Antibody Fv mutations against a SWIB domain-containing protein

The target is a SWIB domain-containing protein from Rhodosorus marinus: MNSVLSKVSRVASPAYSGHVRNLARGADKSGSAFYKTYELKPEMASFLGQSSMTSQAALKALYDYINANGLRSGKTITCDSKLKAISGKTEMTPPDVMKMMWQNLVR

The starting Fv, with VH and VL each numbered sequentially: VH: DVQLQESGPGLVKPSQSLSLTCSVTGYSITNNYDWNWIRQFPGNKLEWMGYISNKGKTDYNPSLKNRVSITRDTSKNQFFLKLNSVTAEDTARYYCTRSGFFPDYWGQGTLVTVSA VL: DIVMTQSQKFMSTSVGDRVSITCKASQNIFILLAWYQQKPGQSPKLLIYSASLRHTGVPDRFTGSGSGTDFTLTINNMKSEDLADYFCQQGYDNLSTFGAGTKLELK

Co-folded model of the target and the binder:
Amino acid sequence: MNSVLSKVSRVASPAYSGHVRNLARGADKSGSAFYKTYELKPEMASFLGQSSMTSQAALKALYDYINANGLRSGKTITCDSKLKAISGKTEMTPPDVMKMMWQNLVR
Amino acid sequence: DVQLQESGPGLVKPSQSLSLTCSVTGYSITNNYDWNWIRQFPGNKLEWMGYISNKGKTDYNPSLKNRVSITRDTSKNQFFLKLNSVTAEDTARYYCTRSGFFPDYWGQGTLVTVSA
Amino acid sequence: DIVMTQSQKFMSTSVGDRVSITCKASQNIFILLAWYQQKPGQSPKLLIYSASLRHTGVPDRFTGSGSGTDFTLTINNMKSEDLADYFCQQGYDNLSTFGAGTKLELK
């Protein structure tokens, strides 16, 4: 049963409540792709507590988590165990966070 | 809510040092975020000068190199700018800011004029 | 240094118009771009971060778009309170740099 992806929110991470409709990915290079809704891959969905989000909301949630947990100094992000599990990295830059977000969307 | 306020002398003579204080209320400078100094020249150009992080790490604009230092007093929730060997080109409005990835809170700014 | 260029120093507009302010980076900064509004006698206020994310309290008539080197701030349904200077800032490098600003005027 795949209910974790579609319905169950995990409370172990900062989460945004509510349902977000799944939308096809916009393929252009503008910011309009941030207003489309994507399903999240299972590990990211568990981390953010939602099965789908706009990429804008997902990126904001990742940045909020990083700041709230004191993981950033300047532009260097030192991953905690949760971020390391998703990113596979011990350190990230802001471009790495964006890449991680996009890699964890179902497109 | 989070507020930042700059204070210090508005007039500094050439070759002296400019010293400013940022007083922060509503948030501890040791909690999270970077605590920056940014200046705005006549003609509106903005220049990032440097920061001190919540952990006390500093980084500076290379163009200011050995002239700039940023320190803090965590017991007073304040951080400080010192700019050495000033010239008329250092005349600007000086802002202190808080940033996660971008400055989200700015002080009102304080005008510093470098003149004989 | 990453040079941020706002080629339009002044723009004349009317209430109700759609206004677009451009910003160009000298190298790829991905989406790591912010927009600020500065009214006379005030400090800059963050409007848009990460190219397209509205800061808390920013009206939805402000939209940001772009990625890579070319970015646009769009004001739909221009209002008189939107008269201000607008600055872009890159957040890609620790050495943060700003555009020279675009002044929005009524005419």

Every structure and binding outcome here comes from prediction, and nothing was measured.

What does VL p.Gly91Ser do in CDR-L3? The starting design, the first incumbent, cannot be placed reliably on the target, so the glycine has no known partners.

Result: The mutant ranks worse and is dropped. Its placement is also uncertain, leaving no contacts to explain the difference.

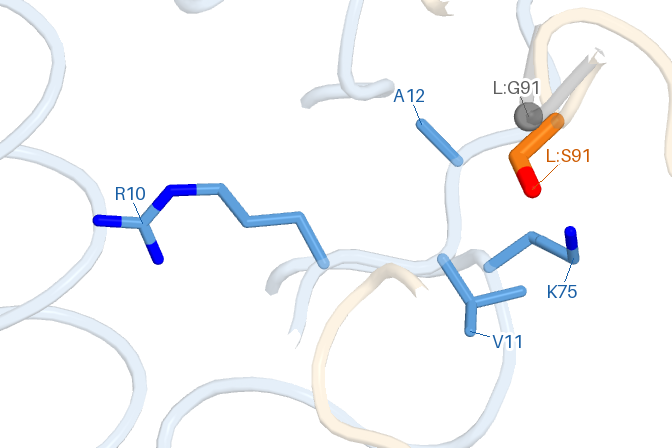
VL p.Gly91Ser near target Arg10, Val11, Ala12 and Lys75, with the old binder overlaid on the new pose; close-ups show the old side chain gray, the new one orange and target residues blue. Only one of the repeated predictions is pictured each time, with dashes for its possible hydrogen bonds; the discussion ignores those that don't recur across predictions.

What happens when VH p.Gly100Ser in CDR-H3 is paired with VL p.Gly91Asp? Neither glycine has contacts that can be trusted.

Result: The pair is predicted to be neutral, and the incumbent stays. The mutant does have a defined pose. VH Ser100 hydrogen-bonds to target Asn67 and, through a backbone bond, to Arg72. VL Asp91 forms salt bridges with target Arg72 and Lys75, plus a backbone hydrogen bond with Lys75. An acid suits these basic residues, so the contacts do not explain why the ranking holds still.

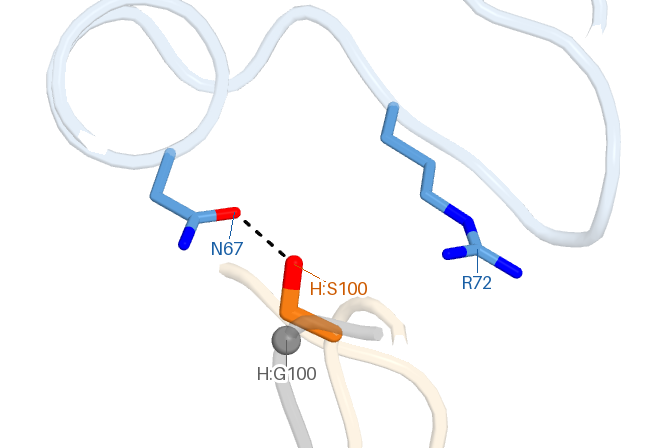
VH p.Gly100Ser with target Asn67 and Arg72.

How does VH p.Asp34Leu fare? It swaps a CDR-H1 acid, whose partners are undefined in the starting design, for a hydrophobic side chain.

Result: This mutant comes out behind in the prediction and is discarded. It has no dependable pose either. Losing a charge that could pair with a basic target residue is a possible cause.

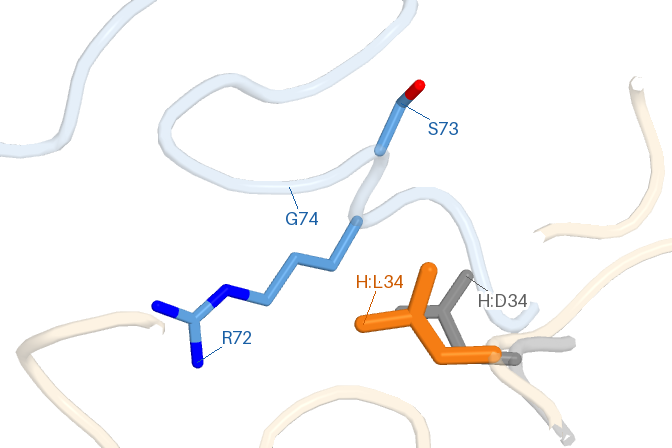
VH p.Asp34Leu near target Arg72, Ser73 and Gly74, with the old binder overlaid on the new pose.

What about VL p.Gly91Thr? A branched, hydroxyl-bearing side chain replaces the CDR-L3 glycine, which still has no assignable contacts.

Result: The mutation is predicted to be deleterious, and the starting design is retained. The binding mode remains unresolved. Serine and threonine both fall short of glycine, so a small neutral polar group seems to offer nothing here.

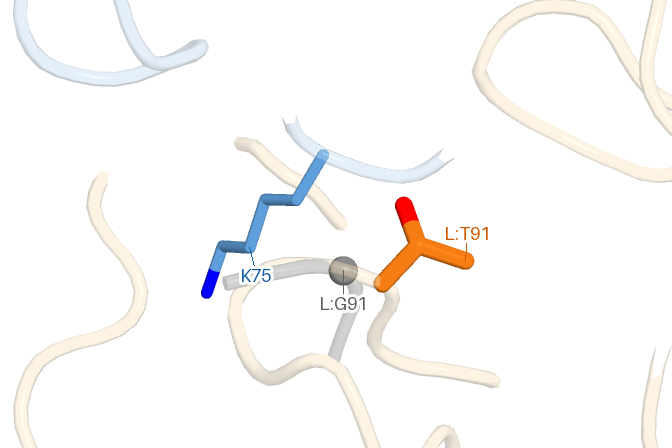
VL p.Gly91Thr with target Lys75.

What comes of combining VL p.Ile31Ser in CDR-L1 with VL p.Ser96Asp in CDR-L3? Neither original residue has an established partner.

Result: The mutant ranks far better and becomes the incumbent, carrying both mutations forward. It has a credible pose, with VL Ser31 against target Met98 and VL Asp96 in a salt bridge with target Lys75. The charge pair may anchor CDR-L3 while the smaller residue lets CDR-L1 settle against a target helix. Neither mutation is tested alone, so the credit is shared.

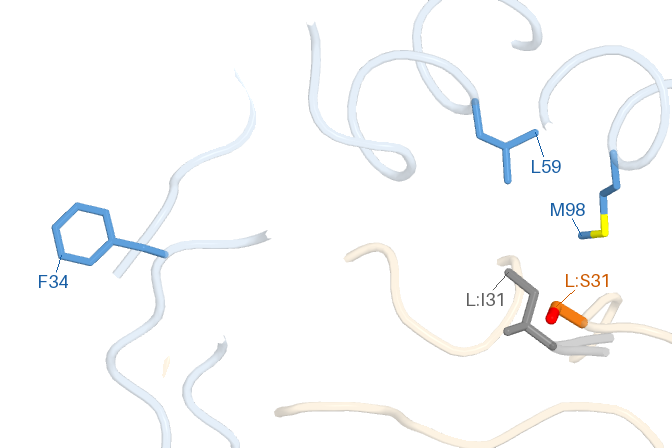
VL p.Ile31Ser with target Phe34, Leu59 and Met98.

What is the effect of VH p.Phe101Ile? In the incumbent, this CDR-H3 phenylalanine nestles among target Tyr63, Ile66, Asn67, Arg72, Ile77 and Pro94.

Result: The mutation is predicted to weaken binding greatly and is rejected. The model can no longer place the Fv with confidence. Isoleucine is hydrophobic too, but it is shorter and branched, and probably cannot fill a pocket that fits a flat phenyl ring.

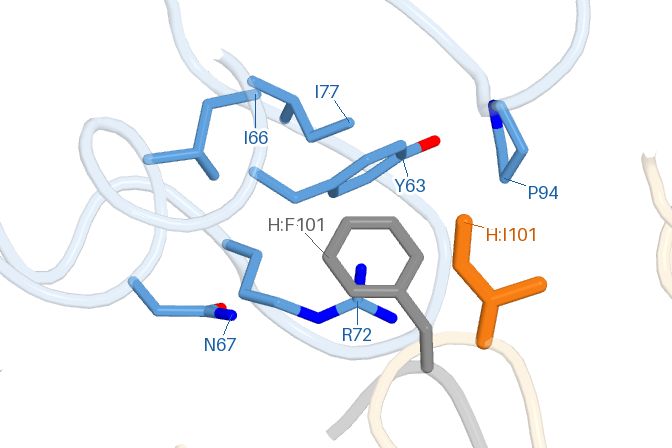
VH p.Phe101Ile with target Tyr63, Ile66, Asn67, Arg72, Ile77 and Pro94.

How does VL p.Ser31Leu compare? The serine it replaces rests against target Met98.

Result: Leucine ranks worse, so serine stays. VL Leu31 still touches target Met98 but finds no new partner for its extra bulk. The position may prefer a small side chain, which would fit the earlier gain when isoleucine was removed, although that involved a second mutation.

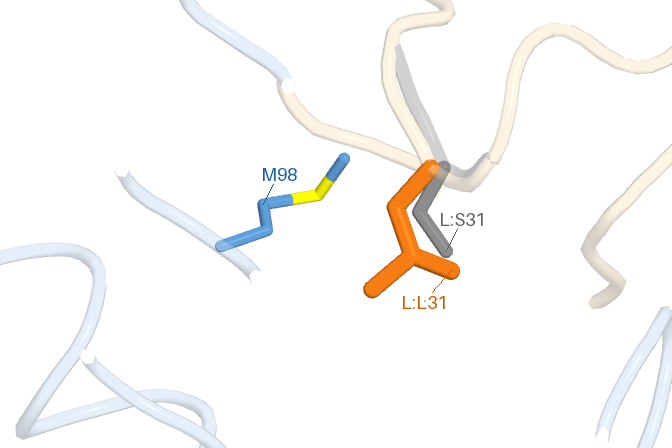
VL p.Ser31Leu beside target Met98, with the old binder overlaid on the new pose.

What does VL p.Leu53Ile do in CDR-L2? The leucine lies against Gln56 and Leu59 on a target helix.

Result: The mutant comes out ahead in the prediction and is the new incumbent. VL Ile53 keeps those contacts and also reaches target Lys60, while neighbouring VL Ser52 gains a hydrogen bond to target Gln56. The two side chains are the same size, so branching closer to the backbone probably seats the loop better against the helix.

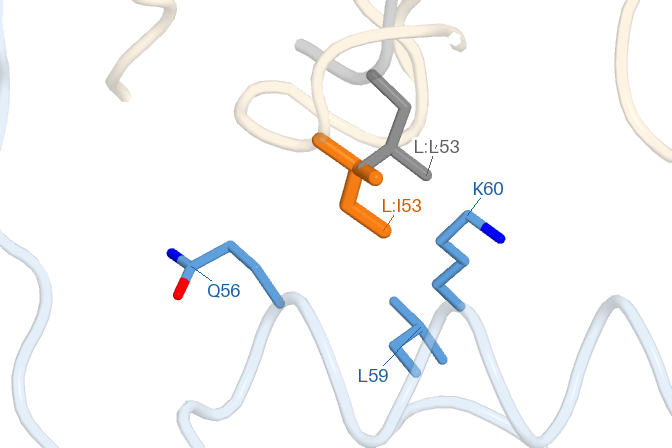
VL p.Leu53Ile with target Gln56, Leu59 and Lys60.

What follows from VL p.Phe30Leu in CDR-L1? The phenylalanine leans on target Pro95 and Lys99.

Result: The mutation is predicted to be beneficial and joins the incumbent. VL Leu30 retains those partners and adds target Met98, and VL Asn94 now touches target Lys75. A smaller aliphatic side chain may follow this helical surface more closely than a rigid ring does.

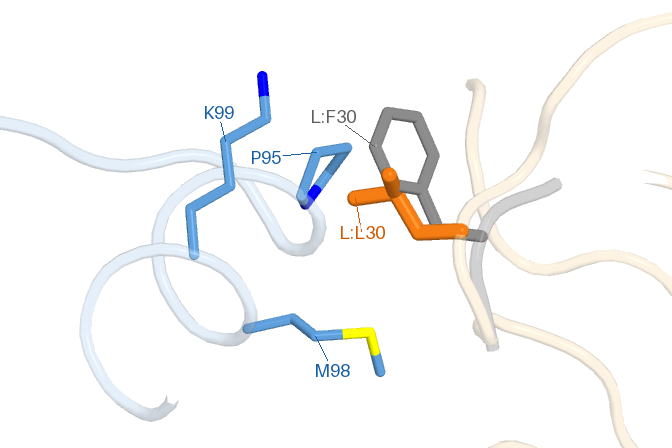
VL p.Phe30Leu with target Pro95, Met98 and Lys99.

How do VH p.Asn32Asp and VL p.Ser52Asn fare together? VH Asn32, in CDR-H1, hydrogen-bonds to the backbone of target Asn67, Ala68 and Gly70 and sits against Asn67 and Gly70. VL Ser52 has a hydrogen bond to target Gln56 and a backbone one with target Tyr35.

Result: The mutant ranks far worse, and neither mutation is kept. VH Asp32 still touches target Asn67, but of its backbone bonds only that to Gly70 survives. VL Asn52 merely contacts target Gln56, without the serine's hydrogen bonds. A new bond from VH Lys55 to the target Gly70 backbone does not compensate. Aspartate lacks the amide that lets asparagine donate to backbone carbonyls at the end of a helix, which may matter, though either mutation could contribute.

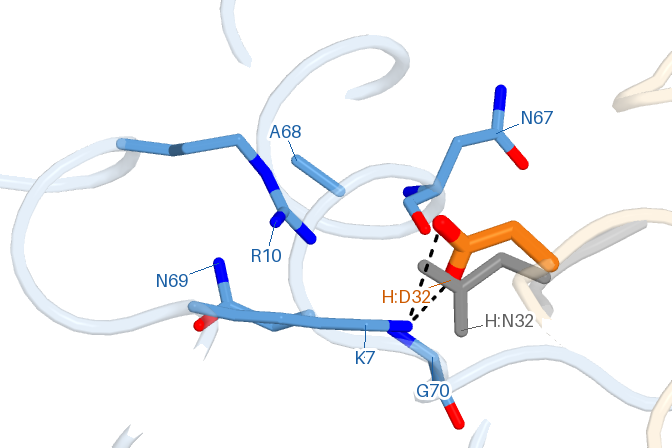
VH p.Asn32Asp with target Lys7, Arg10, Asn67, Ala68, Asn69 and Gly70.

What if VL p.Ser52Asn is paired with VH p.Lys55Asn? VL Ser52 bonds to target Tyr35 and Gln56 as before, and VH Lys55, in CDR-H2, only grazes target Gly70.

Result: The mutant ranks about level with the incumbent, which stays. VH Asn55 just brushes target Ser73, VL Asn52 again touches target Gln56 without hydrogen bonding, and VH Asn32 loses its bond to the target Ala68 backbone. The bonds of VL Ser52 thus appear dispensable. That points to VH p.Asn32Asp as the likelier cause of the previous drop, although no single mutant confirms it.

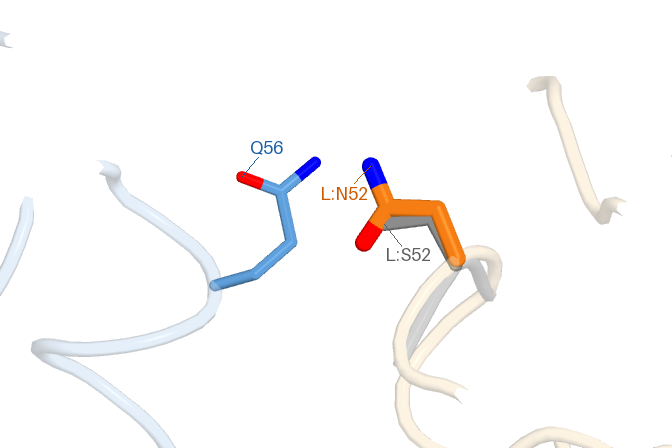
VL p.Ser52Asn with target Gln56.

What does VH p.Phe101Tyr do? It adds a hydroxyl to the ring surrounded by target Tyr63, Ile66, Asn67, Arg72, Ile77 and Pro94.

Result: Tyrosine is predicted to weaken binding and is not adopted. It keeps only the contact with target Tyr63. VL Tyr49 loses its contact with that same residue, VL Ser50 its hydrogen bond to it, and VH Asn32 its bond to the target Ala68 backbone. The pocket seems to have little room for a polar tip, so aromatic character alone is not enough.

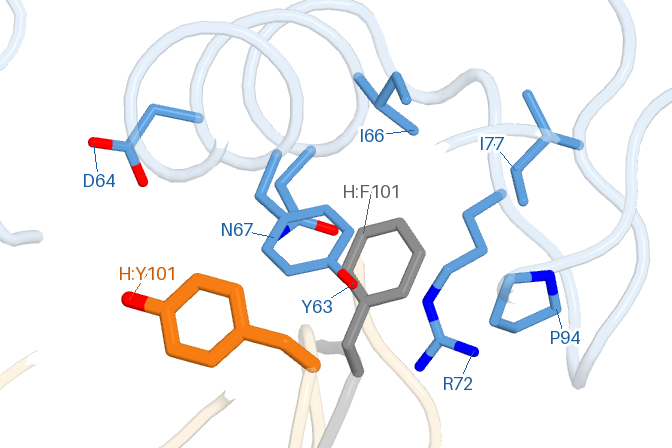
VH p.Phe101Tyr with target Tyr63, Asp64, Ile66, Asn67, Arg72, Ile77 and Pro94.

How does VL p.Tyr92Asp fare in CDR-L3? The tyrosine lies against target Pro95.

Result: The mutant comes out far behind in the prediction, and tyrosine stays. VL Asp92 makes only glancing contact with target Pro95. Aromatic rings stack well on proline, whereas a short acid covers little of it and probably pays to shed water beside a nonpolar surface.

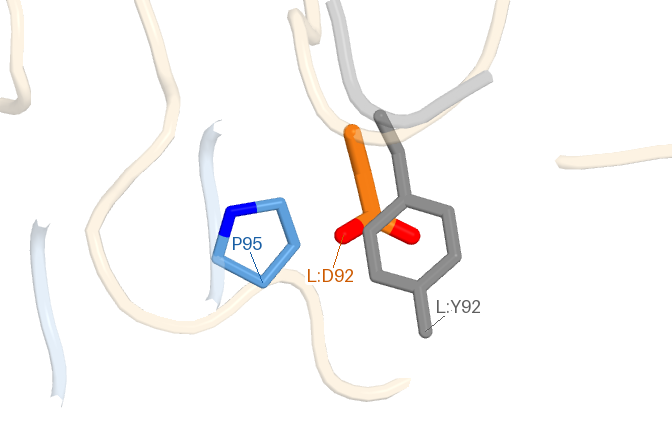
VL p.Tyr92Asp with target Pro95.

What happens when VH p.Phe101Ile is combined with VL p.Ile53Met? VH Phe101 occupies its pocket between target Tyr63, Ile66, Asn67, Arg72, Ile77 and Pro94, and in this incumbent VL Ile53 touches target Gln56 and Leu59.

Result: The pair is predicted to be strongly deleterious and is set aside. The Fv shifts on the target, with VH Ile101 reaching only target Tyr63 and Pro94, and VL Met53 only target Gln56. VH Asn32 loses its bonds to the target Ala68 and Gly70 backbone, and VH Tyr33 leaves target Asn67, although VH Lys55 gains a bond to the Gly70 backbone. VH p.Phe101Ile alone ranked far worse on an earlier incumbent, so it could account for the loss. The methionine's share is unknown.

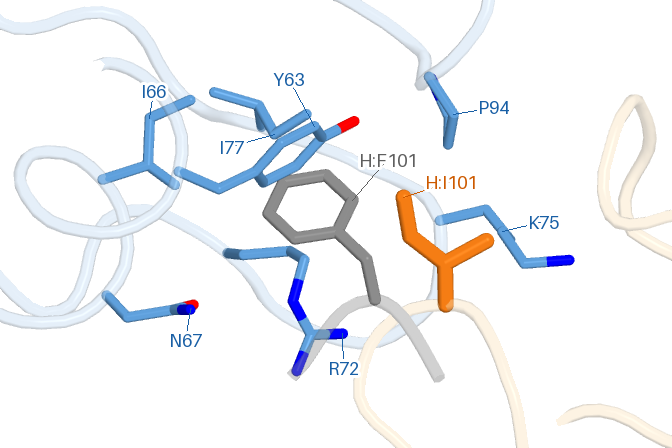
VH p.Phe101Ile with target Tyr63, Ile66, Asn67, Arg72, Lys75, Ile77 and Pro94.

What is the effect of VH p.Asp34Ser? In the incumbent, the aspartate forms a salt bridge with target Arg72 and a hydrogen bond to the target Gly74 backbone.

Result: The mutant ranks far worse, so aspartate stays. VH Ser34 still hydrogen-bonds to target Arg72, but the salt bridge and the Gly74 bond are gone. The pose moves, and VH Asn32 loses its bonds to the target Ala68 and Gly70 backbone. Since leucine also ranked worse here, the negative charge is probably what holds CDR-H1 against this target loop.

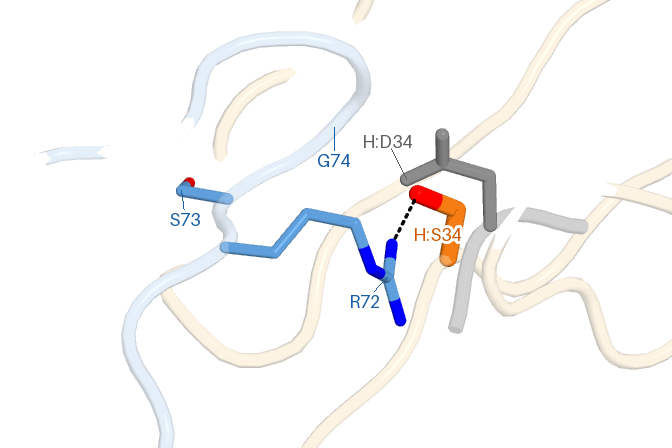
VH p.Asp34Ser with target Arg72, Ser73 and Gly74.

The best design overall carries VL p.Phe30Leu, p.Ile31Ser, p.Leu53Ile and p.Ser96Asp, with VH unchanged. It ranks far better than the start, and its interface is predicted with confidence.

Its sequence is: VH: DVQLQESGPGLVKPSQSLSLTCSVTGYSITNNYDWNWIRQFPGNKLEWMGYISNKGKTDYNPSLKNRVSITRDTSKNQFFLKLNSVTAEDTARYYCTRSGFFPDYWGQGTLVTVSA VL: DIVMTQSQKFMSTSVGDRVSITCKASQNILSLLAWYQQKPGQSPKLLIYSASIRHTGVPDRFTGSGSGTDFTLTINNMKSEDLADYFCQQGYDNLDTFGAGTKLELK

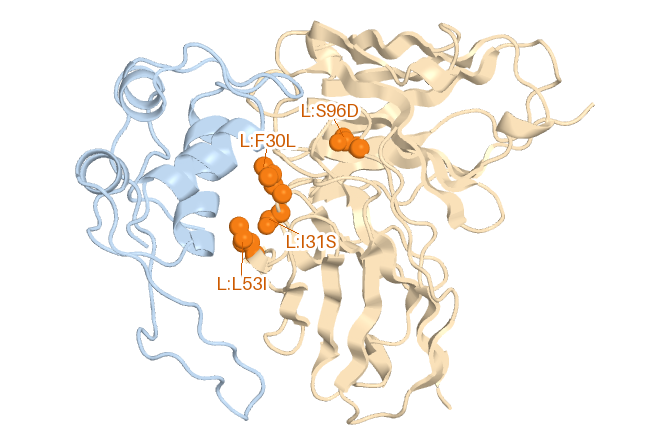
The whole final complex, with the target pale blue, the binder pale orange and side chains that differ from the start as orange spheres.

What, then, does this target want from a binder? The predictions favor phenylalanine at VH 101, filling the pocket between target Tyr63, Ile66, Asn67, Arg72, Ile77 and Pro94. They favor acids facing the basic target loop, with VH Asp34 at Arg72 and VL Asp96 at Lys75, though the latter was introduced only in a pair. They also favor keeping the amide of VH Asn32, which bonds to the target backbone at Asn67, Ala68 and Gly70.

On the target helices, the predictions favor close, mostly nonpolar fits: the ring of VL Tyr92 on Pro95, VL Leu30 across Pro95, Met98 and Lys99, a small VL Ser31 beside Met98, and the branched VL Ile53 on Gln56 and Leu59. VH 55 and VL 52 appear more tolerant. The changes to avoid are isoleucine or tyrosine at VH 101, loss of the charge at VH 34, leucine at VL 31, and an acid at VL 92 or, probably, VH 32. Serine and threonine at VL 91 are also disfavored, at least in the starting design.